Client: The target is tissue inhibitor of metalloproteinase: MKNQFLKKILLLTTMLISFNSFACECITYAVVDGKSHKELKLEASFEYATIIFYGNYIGNGKFESIKIYRGKKMLLNKKLIEEKDVRTNCDYYFEKNKKYLVFGKIDENGKLQTSVCLSNSQIDNKSELKFVKKYLKK

The starting nanobody is: QVQLVESGGGLVQPGGSLRLSCAASGFTFSSSHMTWVRQAPGKGPEWIAVITRDGRILRTDSTKGRFTISRDNAKNTLYLQMTSLKPEDTALYYCAKISEGLGIIDYRGPGTQVTVSS

The predicted pose of the binder on its target:
Amino acid sequence: MKNQFLKKILLLTTMLISFNSFACECITYAVVDGKSHKELKLEASFEYATIIFYGNYIGNGKFESIKIYRGKKMLLNKKLIEEKDVRTNCDYYFEKNKKYLVFGKIDENGKLQTSVCLSNSQIDNKSELKFVKKYLKK
Amino acid sequence: QVQLVESGGGLVQPGGSLRLSCAASGFTFSSSHMTWVRQAPGKGPEWIAVITRDGRILRTDSTKGRFTISRDNAKNTLYLQMTSLKPEDTALYYCAKISEGLGIIDYRGPGTQVTVSS
């Protein structure tokens, strides 16, 4: 009985230490000139991302693209966009059958990478995306 | 084998100035966004400034114009000019490469210590 109790305490302590060691490190955006943290992160996301699209998440790491705003050539104009298989603690969570504005890049295997450090957002209505034109510089 | 090596730290009196340098190798420096971050003992990281590959400065704030980030792409070097230094500026200062497309810090150097004390 005493040995099982000590094993449970040791297991819990080990799990807690492990979780504390793997936090995602994002760039932190300080408030400048009255802009909100959300606005600053959005501006930075448009600066950093090489892929920007609006799509429906259909599960199993797959999107059906609705509109590609940046990176059409890297995506090969495909309607199906697939996420990288390997997961990290920086990964963004997508809900099945929800539509998202997605920022990221295409890796060497043609797979989408993104992160919680970008301004990915659920967008139910395409008309909410009129602001995207303002941020696309060129 | 990305490598970032900071230099130029040291002990300085309040009101003094320092120029930090970060020598970069193992990646295409001119295509990367770069940042300076500091970490004081017992505190979390504090981002000082971001400079884009094109030389534009993003998100400069808490130093209220006392610190200036710059880059020299020909020398593969990132700089931080610090002036009007205060005891609260005492920290480990490190440069970092920002991941293309992800907003994550990919690589950071070991840092250079700045100590502001009378």

Consultant: Every structure and binding effect here is computed, not measured.

Client: Numbering sequentially along each chain, the first candidate is I98V. In CDR3, Ile98 rests against the target's Ile27 and Tyr48.

Consultant: It scores below the starting design. No reliable pose emerges, but the shorter valine may fill that hydrophobic space less well.

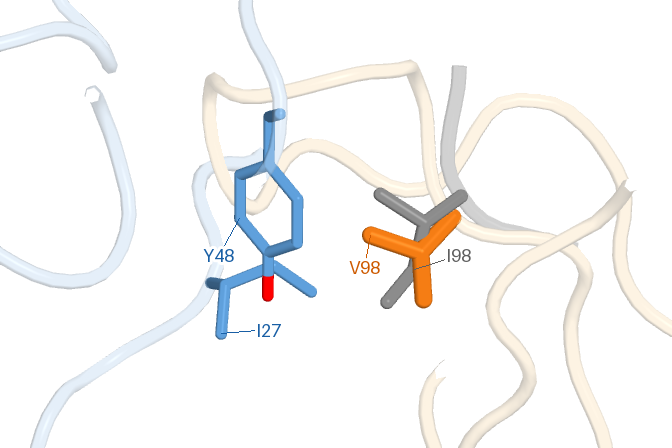
I98V overlaid on the earlier pose near target Ile27 and Tyr48, with the old side chain gray, the new orange and target residues blue. In every panel, a dashed line is a polar contact in that particular model; the discussion ignores those that don't recur across predictions.

Client: What about V50K? In CDR2, Val50 just grazes the target's Ile27 and Tyr48.

Consultant: It comes out behind in the prediction, with no dependable placement. Burying a charge beside those largely nonpolar side chains is probably costly.

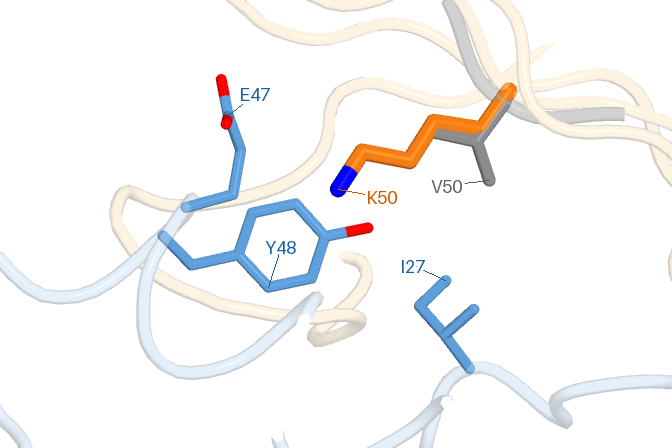
V50K overlaid on the earlier pose, with target Ile27, Glu47 and Tyr48.

Client: And I104Y? Ile104, in CDR3, lies against the target's Cys90, Ser115 and Cys117.

Consultant: The modelled interaction gets much stronger, and this candidate becomes the incumbent. Tyr104 keeps those contacts and adds target Cys24. Its broad ring seems to cover this cysteine-rich patch more fully.

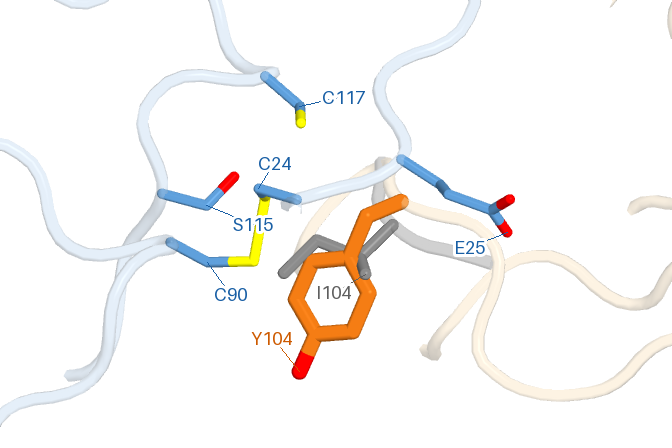
I104Y among target Cys24, Cys90, Ser115 and Cys117.

Client: On that background, how does I98L with L102Q fare? Ile98 meets target Ile27 and Tyr48. Leu102, also in CDR3, touches target Lys105, Gln113 and Thr114, and its backbone hydrogen-bonds to Ser115.

Consultant: The pair scores far below the incumbent and cannot be placed confidently. Altered branching at 98 or added polarity at 102 could be responsible.

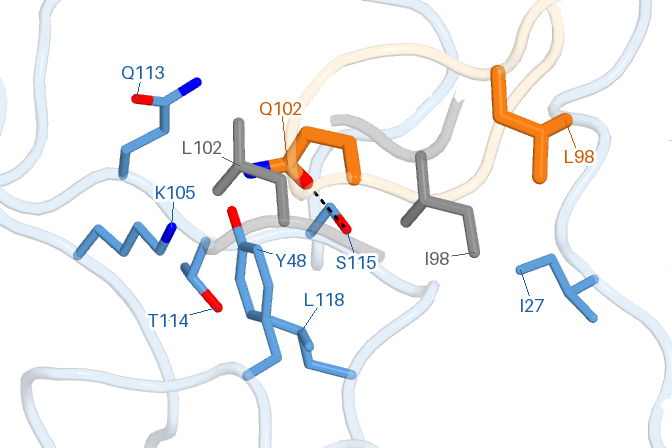
I98L and L102Q with target Ile27, Tyr48, Lys105, Gln113 and Thr114.

Client: What does T52K do? Thr52, in CDR2, sits against the target's Glu47.

Consultant: The candidate is far less likely to bind, by the model. Lys52 hardly reaches Glu47 and forms no salt bridge. Binder Leu58 gains contact with target Tyr29, and binder Gly103 and Ile105 with target Ile27, but binder Ile98 loses target Tyr48. The lost packing may outweigh those gains.

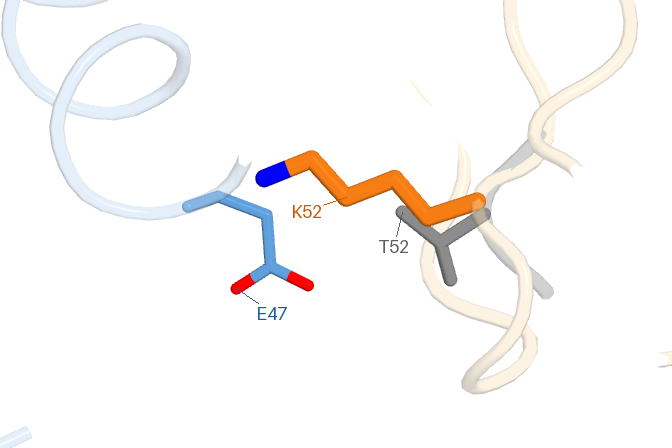
T52K beside target Glu47, with the old binder overlaid on the new pose.

Client: Take V50Y with L102F. In the incumbent, Val50 contacts target Ile27, and Leu102 lies against target Lys105, Gln113 and Thr114.

Consultant: That is far inferior by the score, and its pose is uncertain. Either ring could crowd the interface, and this pair cannot tell us which.

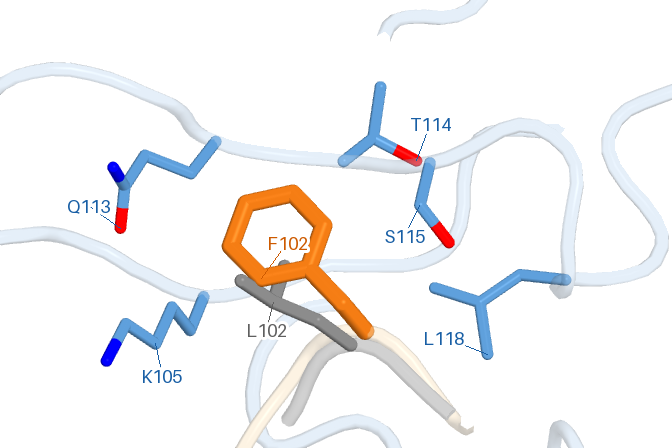
L102F from the double mutant overlaid on the earlier pose, near target Lys105, Gln113 and Thr114.

Client: And L102F alone, beside those same target residues?

Consultant: It also comes out far behind, without a trustworthy pose. This mutation is therefore enough for a large loss, perhaps because a rigid ring fits poorly where leucine sits.

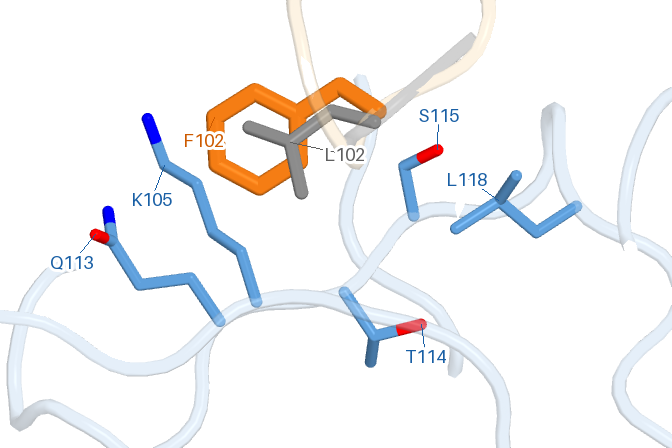
L102F with target Lys105, Gln113, Thr114 and Ser115.

Client: Next is I105H. Ile105, in CDR3, leans on the target's Glu25, and their backbones share a hydrogen bond.

Consultant: The modelled interaction gets much weaker, and no clear arrangement emerges. Histidine could in principle make the same backbone bond, but the beta-branched isoleucine may hold the chain in a better shape for it.

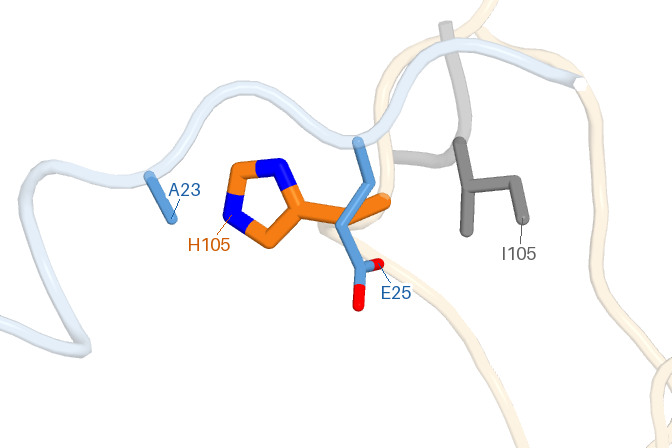
I105H overlaid on the earlier pose, with target Ala23 and Glu25.

Client: How about H33D in CDR1, where His33 rests on the target's Tyr48?

Consultant: It scores far below the incumbent. Asp33 only brushes Tyr48, and binder Thr52 loses target Glu47, although binder Gly103 gains a backbone hydrogen bond with target Ile27. Losing ring packing and putting a negative charge near Glu47 are both plausible costs.

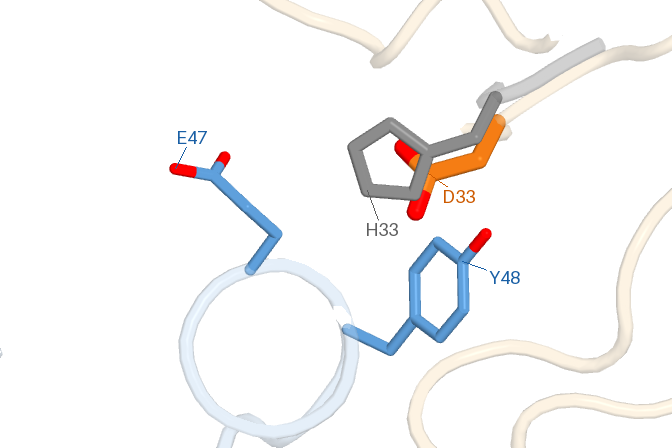
H33D beside target Glu47 and Tyr48.

Client: And L58Y? Leu58, in CDR2, contacts Ala44 and Glu47 on a target helix.

Consultant: This one comes out behind in the prediction. Tyr58 skims the target's Tyr29, Leu40, Glu43, Ala44 and Glu47 without settling against any. It apparently trades snug packing for loose contact.

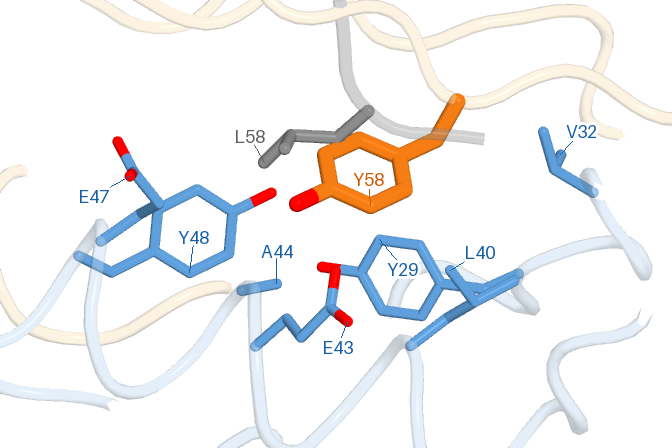
L58Y with target Tyr29, Leu40, Glu43, Ala44 and Glu47.

Client: What of H33K with G101S? His33 meets target Tyr48, while Gly101 in CDR3 lightly touches target Tyr48, Ala49, Gly104, Lys105 and Leu118.

Consultant: By the model, binding is much less likely, and the pose is unresolved. Lysine lacks histidine's ring and serine needs more room than glycine, but their effects cannot be separated here.

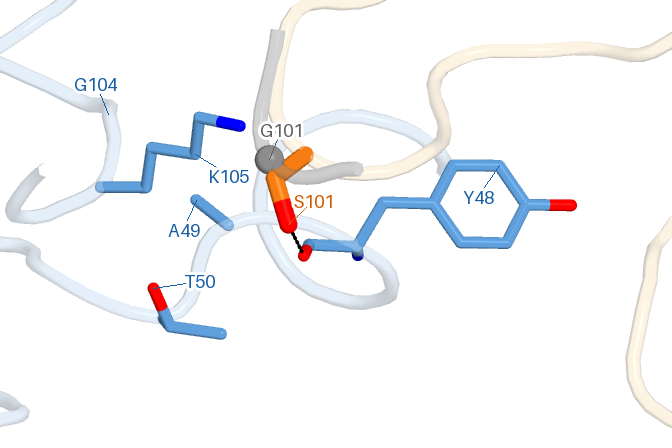
G101S near target Tyr48, Ala49, Gly104 and Lys105.

Client: Consider G103K. Gly103, in CDR3, makes glancing contact with the target's Ile27, Tyr48, Cys117 and Leu118.

Consultant: It is far inferior by the score. With no reliable structure, I can only suggest that lysine lacks room, or that the loop needs glycine's backbone freedom.

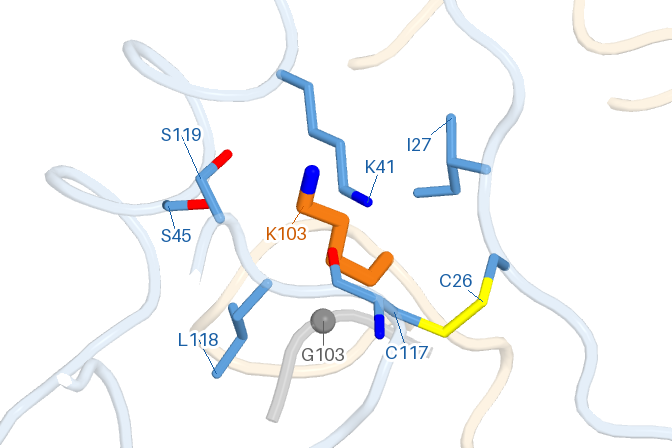
G103K overlaid on the earlier pose, with target Ile27, Cys117 and Leu118.

Client: What happens with D54S? Asp54, in CDR2, sits close to the target's Glu47.

Consultant: It comes out ahead in the prediction, so the incumbent now carries I104Y and D54S. Ser54 touches Glu47 only lightly, binder Arg56 gains a salt bridge to target Glu43, and binder Thr60 meets target Ala30. Relief of repulsion between two negative charges is the likely reason.

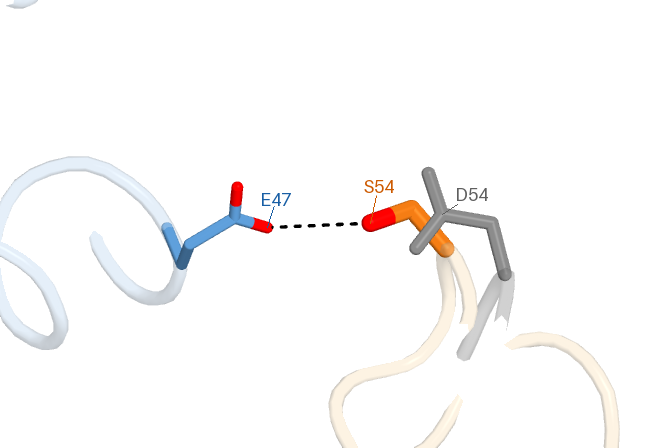
D54S beside target Glu47.

Client: Then L58H with Y104I? Leu58 now lies against target Ala44, and Tyr104 against target Cys90, Ser115 and Cys117.

Consultant: The pair scores far below the new incumbent and has no convincing pose. Undoing the favorable tyrosine probably contributes, while histidine's own effect remains unknown.

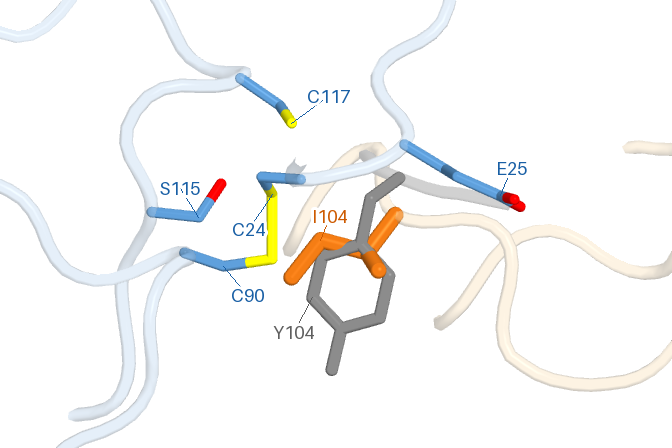
Y104I among target Cys24, Cys90, Ser115 and Cys117.

Client: How does L102Y do? Leu102 still contacts target Lys105, Gln113 and Thr114, with its backbone bonded to Ser115.

Consultant: The modelled interaction gets far weaker. Tyr102 keeps the backbone bond, lies along target Gln113, Thr114 and Ser115, and adds a hydrogen bond to Gln113. However, it loses target Lys105, and binder Tyr104 loses Ser115, though binder Val50 gains target Tyr48. An extra hydrogen bond apparently cannot replace leucine's fit.

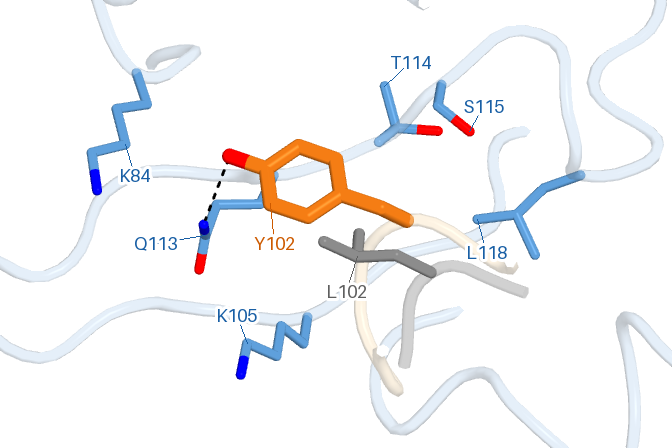
L102Y with target Lys105, Gln113, Thr114 and Ser115.

Client: And R56H with G103V? Arg56, in CDR2, forms salt bridges with target Glu43 and Glu47, while Gly103 grazes target Tyr48, Cys117 and Leu118.

Consultant: That candidate comes out far behind, with no secure placement. A shorter, mostly neutral histidine would probably forfeit the bridges, and valine may crowd the loop. Either could explain it.

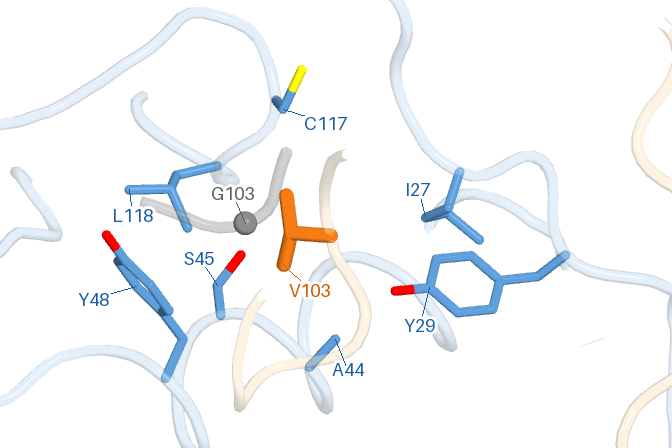
G103V near target Tyr48, Cys117 and Leu118.

Client: What about T52F with L58F? Thr52 rests on target Glu47, and Leu58 on target Ala44.

Consultant: Together they score above the incumbent, and both are kept. Phe52 covers target Ala44, Glu47 and Tyr48, while Phe58 covers target Tyr29, Leu40, Glu43 and Ala44. Binder Thr35 gains target Ile27 and binder Trp47 gains target Val32, while binder Thr60 loses target Ala30. Broader packing along the helix probably helps, though neither mutation can take the credit alone. Tyrosine's earlier loss at 58 might reflect its hydroxyl or its different neighbors.

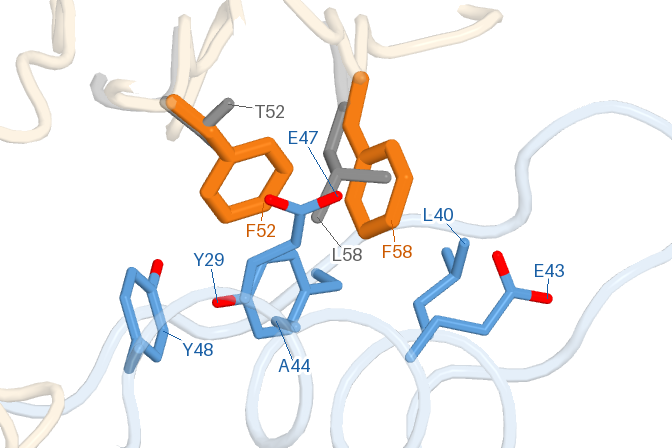
T52F and L58F with target Tyr29, Leu40, Glu43, Ala44, Glu47 and Tyr48.

Client: Which candidate ranks highest overall?

Consultant: The one carrying T52F, D54S, L58F and I104Y. It scores far above the start, and its interface is predicted with confidence. Its sequence is: QVQLVESGGGLVQPGGSLRLSCAASGFTFSSSHMTWVRQAPGKGPEWIAVIFRSGRIFRTDSTKGRFTISRDNAKNTLYLQMTSLKPEDTALYYCAKISEGLGYIDYRGPGTQVTVSS

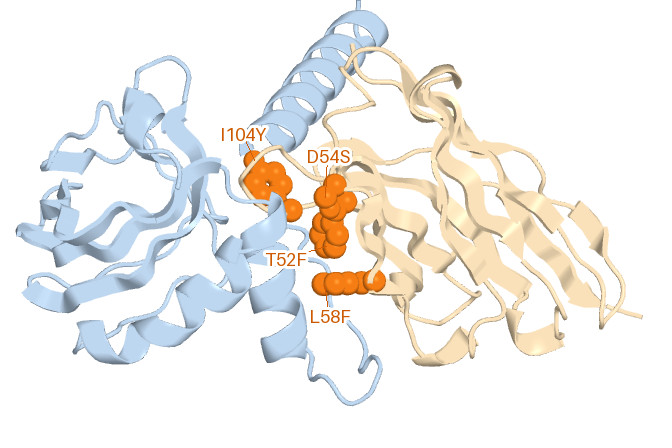
The final complex, with the target pale blue, the binder pale orange and side chains that differ from the start as orange spheres.

Client: So what does this target want from a binder?

Consultant: In CDR3, the predictions favor a broad aromatic side chain, Tyr104, over the target's cysteine patch, which is the clearest single gain. They also favor aliphatic residues around it: Ile98 against target Ile27 and Tyr48, Leu102 against target Lys105, Gln113 and Thr114, and Ile105 pairing its backbone with target Glu25. Position 103 seems best left as glycine.

Facing the target's acidic helix, they favor the ring of His33, a neutral Ser54, a positive Arg56, and Phe52 and Phe58 as a pair. In the final model, Ser54 hydrogen-bonds to target Glu47, and framework Trp47 and Asp61 add contacts along the target loop from Ile27 to Asp33.

The predictions disfavor aspartate at binder positions 33 and 54, lysine at 50, 52 and 103, valine at 98, aromatic rings at 102, histidine at 105, and tyrosine on its own at 58. A nearby opposite charge or an added hydrogen bond appears to be worth little unless the side chain also fits.